The starting design was a 67-residue minibinder, modelled with two helices lying against a probable molybdenum cofactor guanylyltransferase from Cytophagales. None of these binders was made or assayed, so all structures and binding effects are predictions.

Target sequence: MINTTPYGLILTGGQSTRMGTNKSLLNYNGTPQREYLFKLLSKCCSGVFTSCREDQEVPQSLNPLTDYYNFPGPINGILSAFQAHPKESWLILAVDMPFVDEKALQFLLSHRDKRKLATCFMHSPAKFPEPLLTLWEPAAHAPLLAFAQAGNMSARAFLAQANIQTVEPYDKKILLNINYPEDMDSLL

Starting binder: NEEELERQMDIVMGDLKFYEALLREGVPTDPEGRRRLSEKIDELKRRFLRLLAALIAEEAARDARNQ

A model of the two together, with the target as the first chain:
């Protein structure tokens, strides 16, 4: 019932298809997104880390967590977190989700079921679990690693077939990934 | 009116999640197809943001009338 507080992991996104720049440096509001998210996750996580490659510059103040594996995509950062701290639950959040705030994190955490492999938002009409904002339980480590070792690299596909807890987002914009911060100007 | 905007936002989000997943999973494999899908995704994101802006304006207008 009253639970161990999860660790937090910021996924910085290795590849930018349109920006040509490091997604970890995205800035939606005058503060670098990775710094904003570090503070945000620190409100609800007992330790917060920033996923990175060995050659990537991440300040020590953001607790860099260096990749242990070489899988493509977000699954690599998640599995590296489990490898580093195998007994912890992990709240995963990508830098390109600017509408995620404290309310969204608390809402997700309030629906946690530790008997399930993960807790995540799901856009119900399309039945898509959101892998880029997900609470992962330690029990997910072994099956996720096996999934990746079998050549399956889609975290969404794993969540879609796993025993997970899902919740409908109270606000659709929470799930929006924004690659170009200037597109947000339409809201002013 | 706000319900219609929210319904349209649901449709756009569903399409976004579907197309983004395809692109992340390596579909299509050809560069031209990948470029066209990426452009479609970008357009859908801007459409979502326009719908969101319209919803905010409707809520503000309603609040002003109720003052």
């Amino acid at each position: 019932m009253i639970n161990t507080t999860p660790y937090g992991l910021i996924l910085t996104g290795g590849q930018s298809t349109r920006m040509g720049t490091n997604k970890s440096l995205l800035n939606y509001n005058g503060t670098p997104q990775r710094e904003y998210l570090f503070k945000l996750l620190s409100k609800c996580c007992s330790g917060v880390f920033t996923s990175c490659r060995e050659d990537q510059e991440v300040p020590q103040s953001l607790n860099p967590l260096t990749d242990y594996y070489n899988f493509p995509g977000p699954i690599n950062g998640i599995l590296s977190a489990f490898q580093a701290h195998p007994k912890e639950s992990w709240l995963i959040l990508a830098v390109d989700m600017p509408f995620v705030d404290e309310k969204a994190l608390q809402f997700l955490l309030s629906h946690r079921d530790k008997r399930k492999l993960a807790t995540c938002f799901m856009h119900s009409p399309a039945k898509f679990p959101e892998p880029l904002l997900t609470l992962w339980e330690p029990a997910a480590h072994a099956p996720l690693l096996a999934f990746a070792q079998a050549g399956n690299m889609s975290a969404r596909a794993f969540l879609a077939q796993a025993n997970i807890q899902t919740v409908e987002p109270y606000d659709k914009k929470i799930l929006l990934n924004i690659n170009y911060p200037e597109d947000m100007d339409s809201l002013l | 009116n706000e319900e219609e905007l929210e319904r349209q936002m649901d449709i756009v989000m569903g399409d976004l999640k579907f197309y983004e997943a395809l692109l992340r999973e390596g579909v299509p494999t050809d560069p031209e197809g990948r470029r066209r899908l990426s452009e479609k995704i970008d357009e859908l994101k801007r459409r979502f943001l326009r719908l969101l802006a319209a919803l905010i304006a409707e809520e503000a207008a309603r609040d002003a009338r109720n003052q």

On binder helix 1, Asp10 paired with target Lys172, Met13 rested against target His123, Leu175 and Leu176, Lys17 formed a salt bridge with target Glu130, and Glu25 formed one with target Arg156. On helix 2, Phe48, Leu49 and Leu52 covered a largely hydrophobic patch including target Phe99, Leu176 and Leu187, while binder Arg46 paired with target Asp183. Each design below was built on the current lead, initially this starting binder.

## Design 1: Met13Arg + Lys17Val + Phe48Glu

With Met13Arg + Lys17Val + Phe48Glu introduced, what we saw was far looser predicted binding. Met13 and Phe48 had both leaned on target Leu176, and Lys17 had bonded to target Glu130, Leu175 and Asn177. The variant could not be placed reliably. Putting charges at two hydrophobic contacts and removing a polar anchor could each have hurt, but their effects could not be separated.

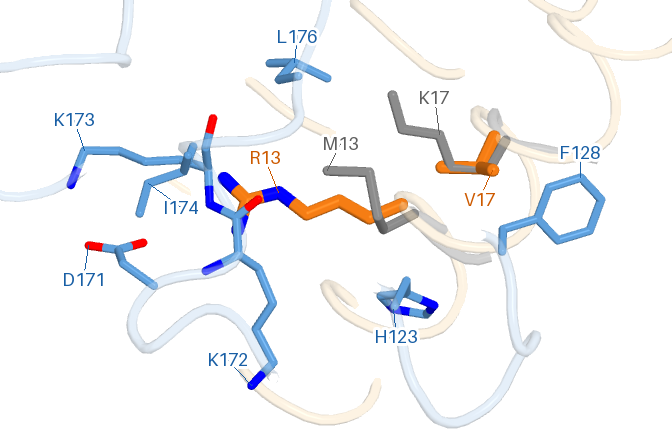
Lys17Val and Met13Arg are overlaid on the earlier pose near target His123, Phe128, Lys172 and Leu176, with old side chains gray, new ones orange and target residues blue. Here and below, any dashes link polar atoms that lie close in one sampled model; the text counts only contacts that most of the models share.

## Design 2: Glu6Leu + Leu49Tyr

With Glu6Leu + Leu49Tyr, the binder was predicted to bind the target much worse. Glu6 had only grazed target Lys172, whereas Leu49 had nestled among target Phe99, Leu176, Ile178 and Leu187. No dependable pose emerged. My suspicion falls on the larger, more polar tyrosine, though it was not tried alone.

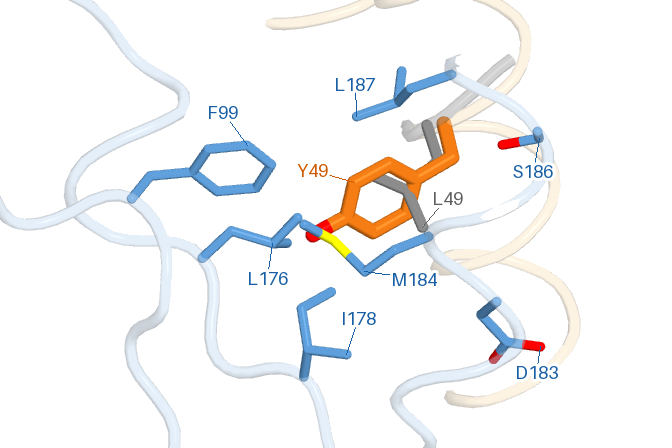
Leu49Tyr is overlaid on the earlier pose among target Phe99, Leu176, Ile178 and Leu187.

## Design 3: Asp10Glu

Once Asp10Glu was made, the modelled grip was far looser than the current lead's. Asp10 had combined a salt bridge to target Lys172 with a backbone hydrogen bond to target His123, and the variant had no convincing placement. Glutamate keeps the charge but adds a methylene, which suggests that reach and geometry mattered here.

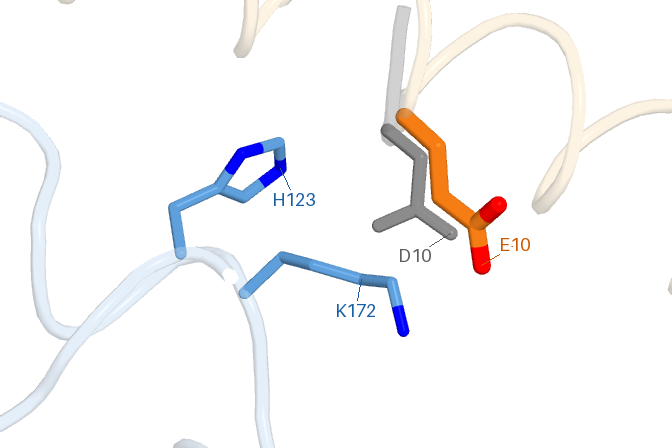
Asp10Glu is overlaid on the earlier pose beside target His123 and Lys172.

## Design 4: Arg24Glu + Glu25Gly

For the Arg24Glu + Glu25Gly variant, the computed strength of binding shrank sharply. Arg24 had just brushed target Leu132, but Glu25 had bonded to target Ser154 and Arg156. Glycine cannot supply those side-chain bonds and can loosen a helix. That may account for the loss, although without a trustworthy pose the role of Glu24 stayed unclear.

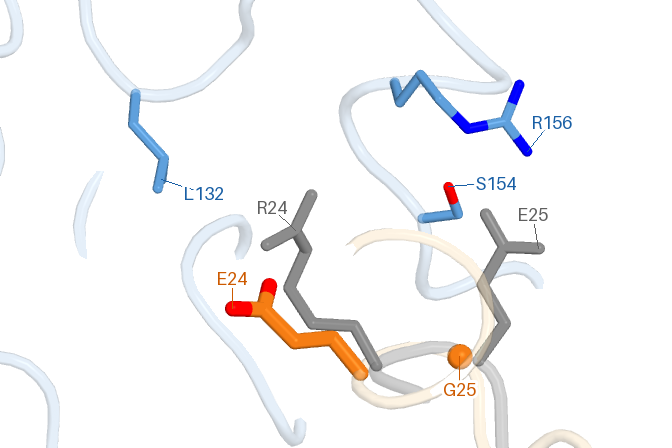
Glu25Gly and Arg24Glu are overlaid on the earlier pose near target Leu132, Ser154 and Arg156.

## Design 5: Glu25Met + Asp42Arg

Once Glu25Met + Asp42Arg was introduced, the design became a much weaker binder in the prediction. Both acids had formed salt bridges, Glu25 with target Arg156 and Asp42 with target Arg18. Both pairings were removed, and the new arginine might also have repelled target Arg18. The complex was too uncertain to check this, and neither substitution could be blamed alone.

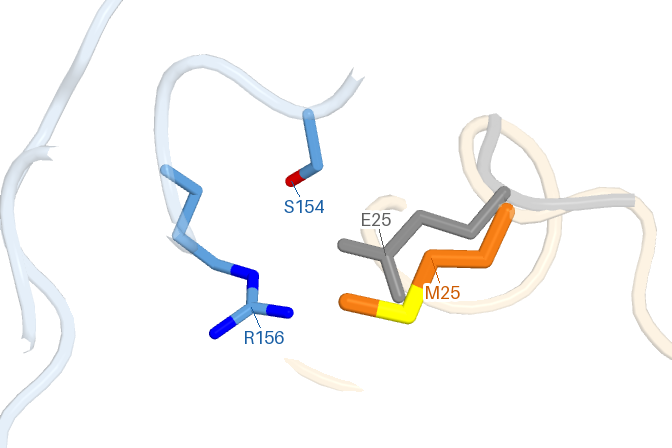
Glu25Met is overlaid on the earlier pose beside target Ser154 and Arg156.

## Design 6: Phe18Tyr + Ala21Ile + Phe48Met

Introducing Phe18Tyr + Ala21Ile + Phe48Met gave far looser predicted binding. Binder Phe18 had skimmed target Phe128, Ala21 had sat against target Phe128 and Arg156, and Phe48 had covered target Lys172, Lys173 and Leu176. Crowding by the branched isoleucine and loss of the ring at position 48 were both plausible causes, but the variant settled into no reliable arrangement.

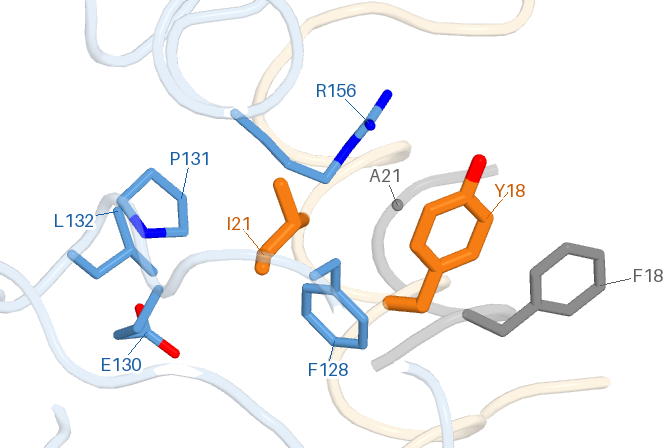
Ala21Ile and Phe18Tyr are shown with target Phe128, Glu130, Leu132 and Arg156.

## Design 7: Arg24Asp

With Arg24Asp, the binder was predicted to bind the target better. Where arginine had made only glancing contact with target Leu132, aspartate formed a salt bridge with target Arg156. Swapping a positive charge for a negative one near that arginine probably drove the gain. Elsewhere, binder Asp10 added a hydrogen bond to target His123, while Asp42 lost its bridge to target Arg18. This became the current lead.

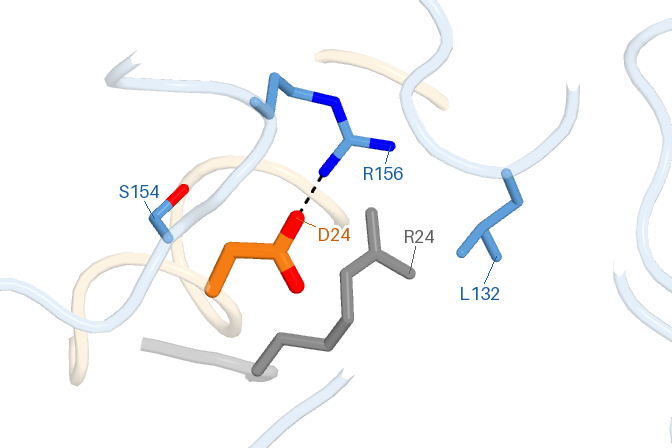
Arg24Asp is shown with target Leu132, Ser154 and Arg156.

## Design 8: Leu16Ile + Ala21Gly

Once Leu16Ile + Ala21Gly was made, the binder was expected to grip about as tightly as the current lead. Position 16 remained at the fringe of target Leu176. Gly21 gave up alanine's packing against target Phe128 and only brushed target Arg156, while binder Met13 regained contact with target Leu176. These small changes seemed to balance, and the pair was not carried forward from this design.

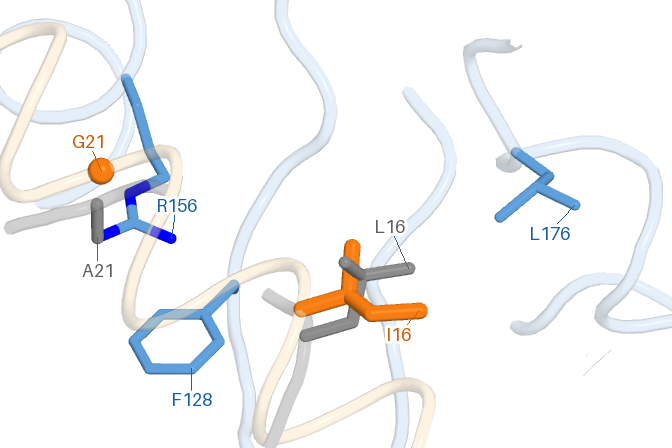
Ala21Gly and Leu16Ile are shown with target Phe128, Arg156 and Leu176.

## Design 9: Asp24Gln + Phe48Asp

For Asp24Gln + Phe48Asp, predicted binding strength fell steeply. The binder adopted a different pose: position 24 left target Arg156 to hydrogen-bond with target Asp171 and Lys172, and position 48 left the patch around target Leu176 to pair with Arg156 instead. Losing a salt bridge and an aromatic contact together likely undermined the original arrangement, and the new polar bonds did not compensate.

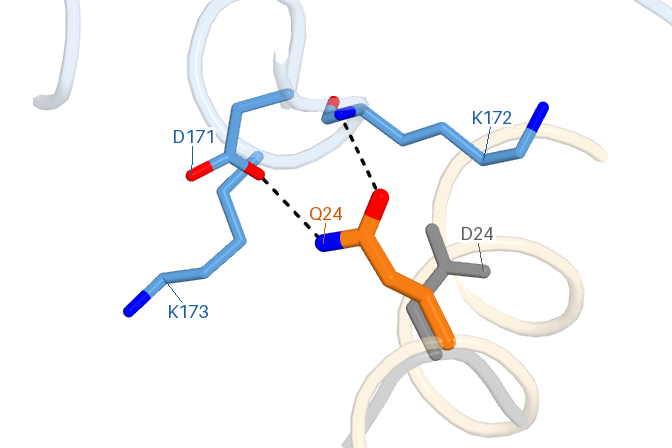
Asp24Gln is shown near target Asp171, Lys172 and Lys173, with the old binder laid onto the new pose.

## Design 10: Leu16Ile + Glu25Met

Once Leu16Ile + Glu25Met was introduced, the design became a tighter binder in the model. In the current lead, Glu25 had scarcely reached target Ser154 and Ala157, whereas methionine packed against target Phe128 and Ala157. Ile16 stayed marginal, making methionine the likelier contributor, though it was not isolated. Unlike in Design 5, Asp42 was retained and Asp24 was available to pair with target Arg156, perhaps freeing position 25 for a hydrophobic role. Both substitutions joined the current lead.

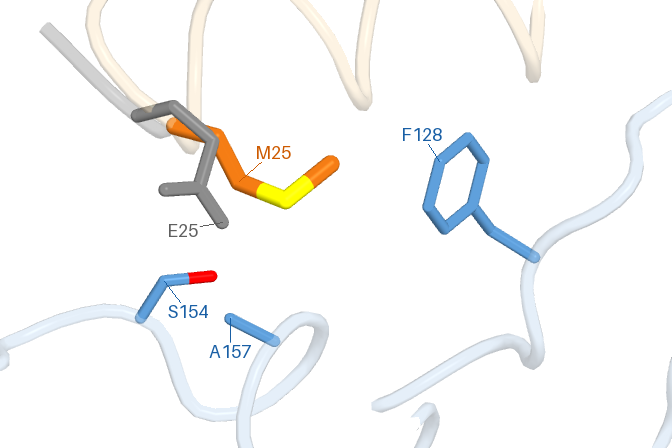
Glu25Met is shown with target Phe128, Ser154 and Ala157.

## Design 11: Lys17Phe

With Lys17Phe introduced, we saw looser computed binding. Lysine had made a salt bridge with target Glu130 and hydrogen bonds to target Asn177 and the Leu175 backbone. Phenylalanine lay against target His123, Lys172, Leu175 and Leu176, while binder Asp10 and Met13 lost contacts with His123. The added hydrophobic surface apparently could not replace that polar network.

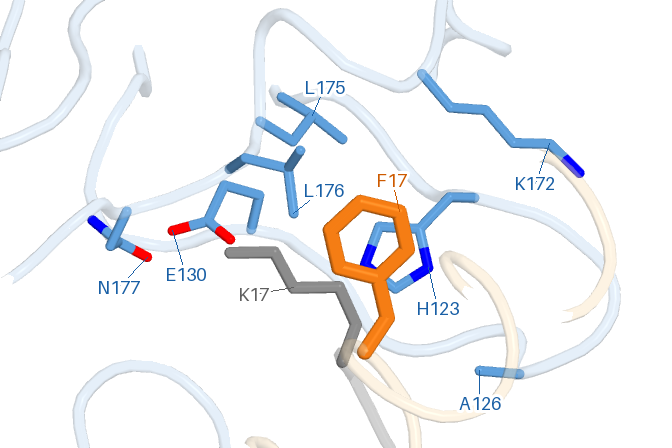
Lys17Phe is shown with target His123, Glu130, Leu175 and Asn177.

## Design 12: Met25Arg + Asp42Ser

With Met25Arg + Asp42Ser, the binder was expected to bind far worse. Met25 had rested on target Phe128 and Ala157, while Asp42 had hardly met target Asn179 and Tyr180. No credible pose was found. Arginine may have spoiled the hydrophobic contact and brought positive charge near target Arg156, though a cost from the serine could not be excluded.

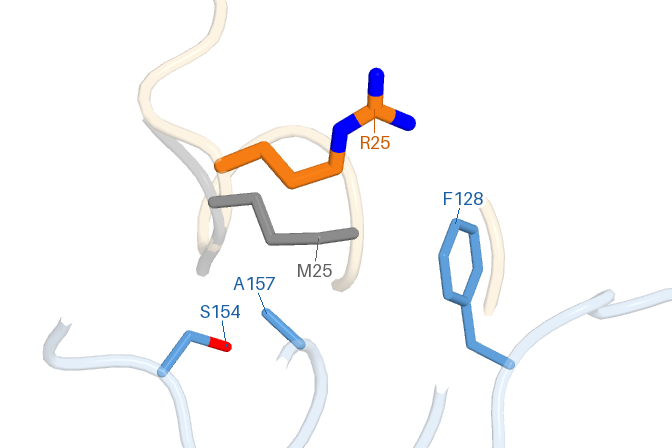
Met25Arg is overlaid on the earlier pose near target Phe128, Ser154 and Ala157.

## Design 13: Ala21Gly + Glu43Met + Ile56Trp

Once Ala21Gly + Glu43Met + Ile56Trp was made, the predicted grip was tighter than the current lead's. Ile56 had made no lasting contact, but tryptophan reached target Lys173 and Leu187, extending the footprint of helix 2. Gly21 eased away from target Phe128 and Arg156, and position 43 had no consistent contact before or after. The large indole ring offered the most visible explanation, although the three were not separated. All were carried into the current lead.

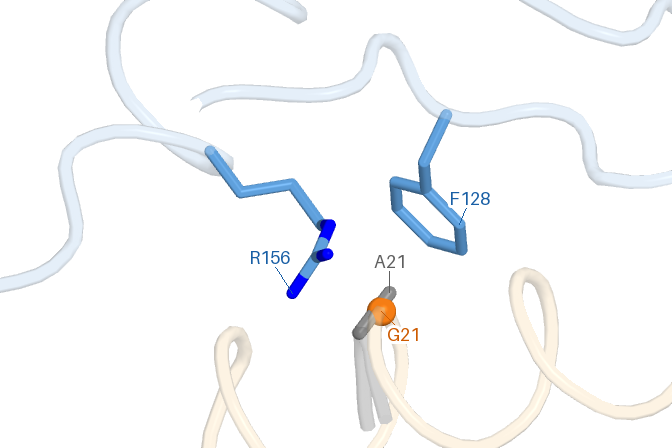
Ala21Gly is shown with target Phe128 and Arg156.

## Design 14: Lys17Ile + Arg46Tyr + Phe48Trp

For Lys17Ile + Arg46Tyr + Phe48Trp, modelled binding strength shrank greatly. The pose shifted, with Ile17 against target His123, Lys172 and Leu175, Tyr46 against target Pro181 and Leu187, and Trp48 adding contact with target Phe99. The salt bridges to target Glu130 and Asp183 were gone, as were the lysine's hydrogen bonds. As with Lys17Phe, exchanging specific polar bonds for packing looked like a poor trade.

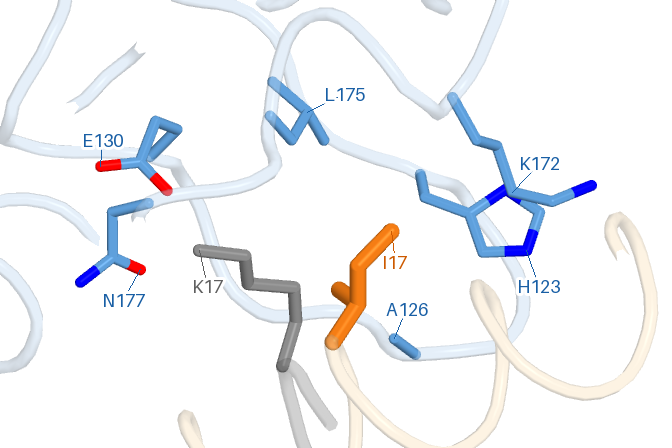
Lys17Ile is shown with target His123, Glu130, Lys172, Leu175 and Asn177.

## Design 15: Gly14Asn + Phe18Met

Once Gly14Asn + Phe18Met was introduced, the design became a weaker predicted binder. Asn14 turned glycine's faint contacts with target His123, Pro125 and Ala126 into packing and hydrogen-bonded to the Ala126 backbone. However, binder Phe18 had by now been lying across target Ala126, Lys127 and Phe128, and methionine only skimmed that loop. Losing the ring may have outweighed anything the asparagine offered.

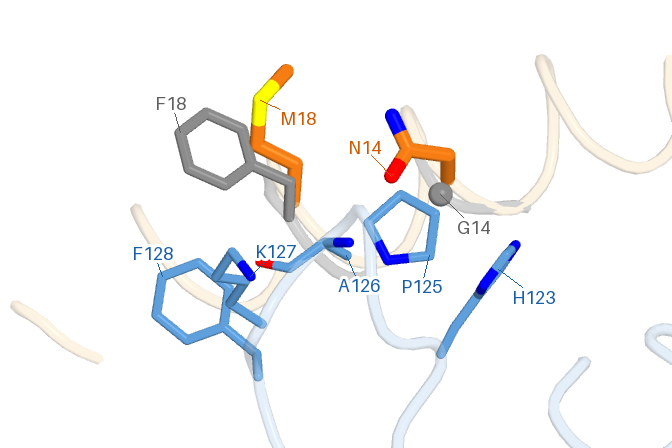
Gly14Asn and Phe18Met are shown with target His123, Pro125, Ala126, Lys127 and Phe128.

## Design 16: Phe18Ile

Introducing Phe18Ile gave much looser predicted binding. Isoleucine kept the packing against target Ala126 but lost it at Lys127 and Phe128, and binder Lys17 also slipped off Ala126. This single substitution showed more directly that position 18 mattered, presumably because a flat ring spans the loop better than a short, branched side chain.

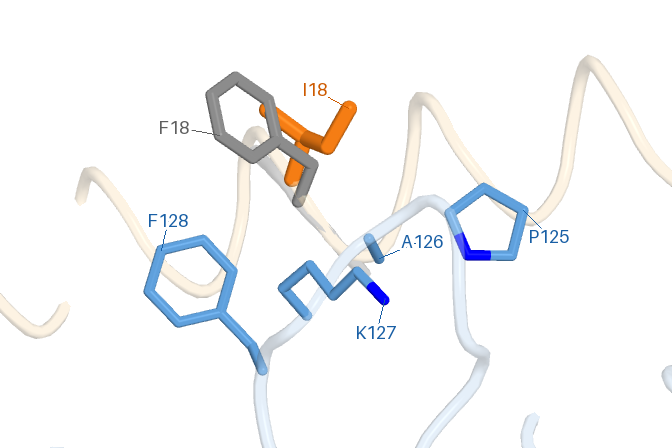
Phe18Ile is shown with target Pro125, Ala126, Lys127 and Phe128.

## Design 17: Ile16Met + Arg46Ala + Leu49Arg

With Ile16Met + Arg46Ala + Leu49Arg, the binder was computed to bind far worse. Met16 made fuller contact with target Leu176, and Arg49 took over the salt bridge to target Asp183 that Ala46 could no longer make. But position 49 lost leucine's packing against target Phe99, Leu176 and Met184, and binder Lys45 let go of target Asn177. Relocating the charge seemingly came at the expense of the hydrophobic patch.

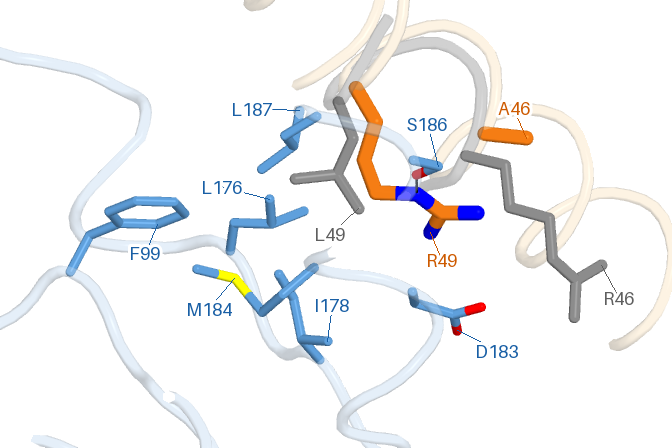
Leu49Arg and Arg46Ala are shown with target Phe99, Leu176, Asp183, Met184 and Leu187.

## The overall lead and what the predictions favored

Design 13 ranked best, with far better predicted binding than the start and a confidently modelled interface. It carried Leu16Ile + Ala21Gly + Arg24Asp + Glu25Met + Glu43Met + Ile56Trp.

Final binder: NEEELERQMDIVMGDIKFYEGLLDMGVPTDPEGRRRLSEKIDMLKRRFLRLLAALWAEEAARDARNQ

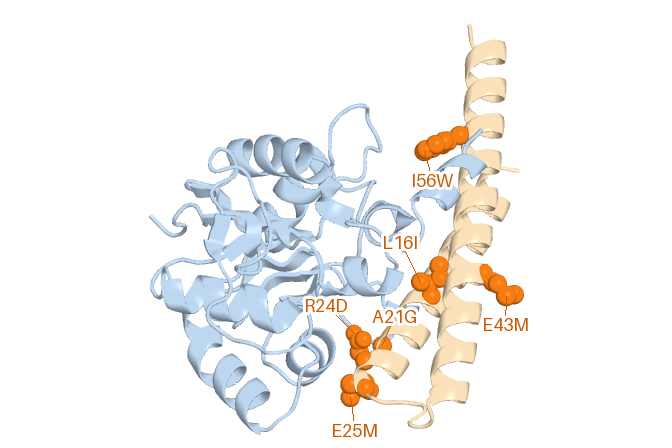
The final complex is shown with the target pale blue, the binder pale orange and side chains that differ from the start as orange spheres.

On binder helix 1, the predictions favored well-placed charges: aspartate at 10 for target Lys172 and His123, lysine at 17 for target Glu130, Leu175 and Asn177, and aspartate at 24 for target Arg156. Around them, they favored phenylalanine at 18 across the target's Ala126 to Phe128 loop and, on less direct evidence, methionines at 13 and 25 against target Leu176 and Phe128 respectively.

On helix 2, where substitutions were only tried in combination, they favored a hydrophobic face of Phe48, Leu49, Leu52 and Trp56 over target Phe99, Lys173, Leu176 and Leu187. At its edge, binder Lys45 bonded to target Asn177 and Arg46 to target Asp183.

The predictions argued against lengthening binder Asp10, trading Lys17 for a hydrophobic residue or removing the ring of Phe18. Every design that put a charge in place of binder Met13, Met25, Phe48 or Leu49 was also predicted to bind far worse, so those positions look best kept hydrophobic.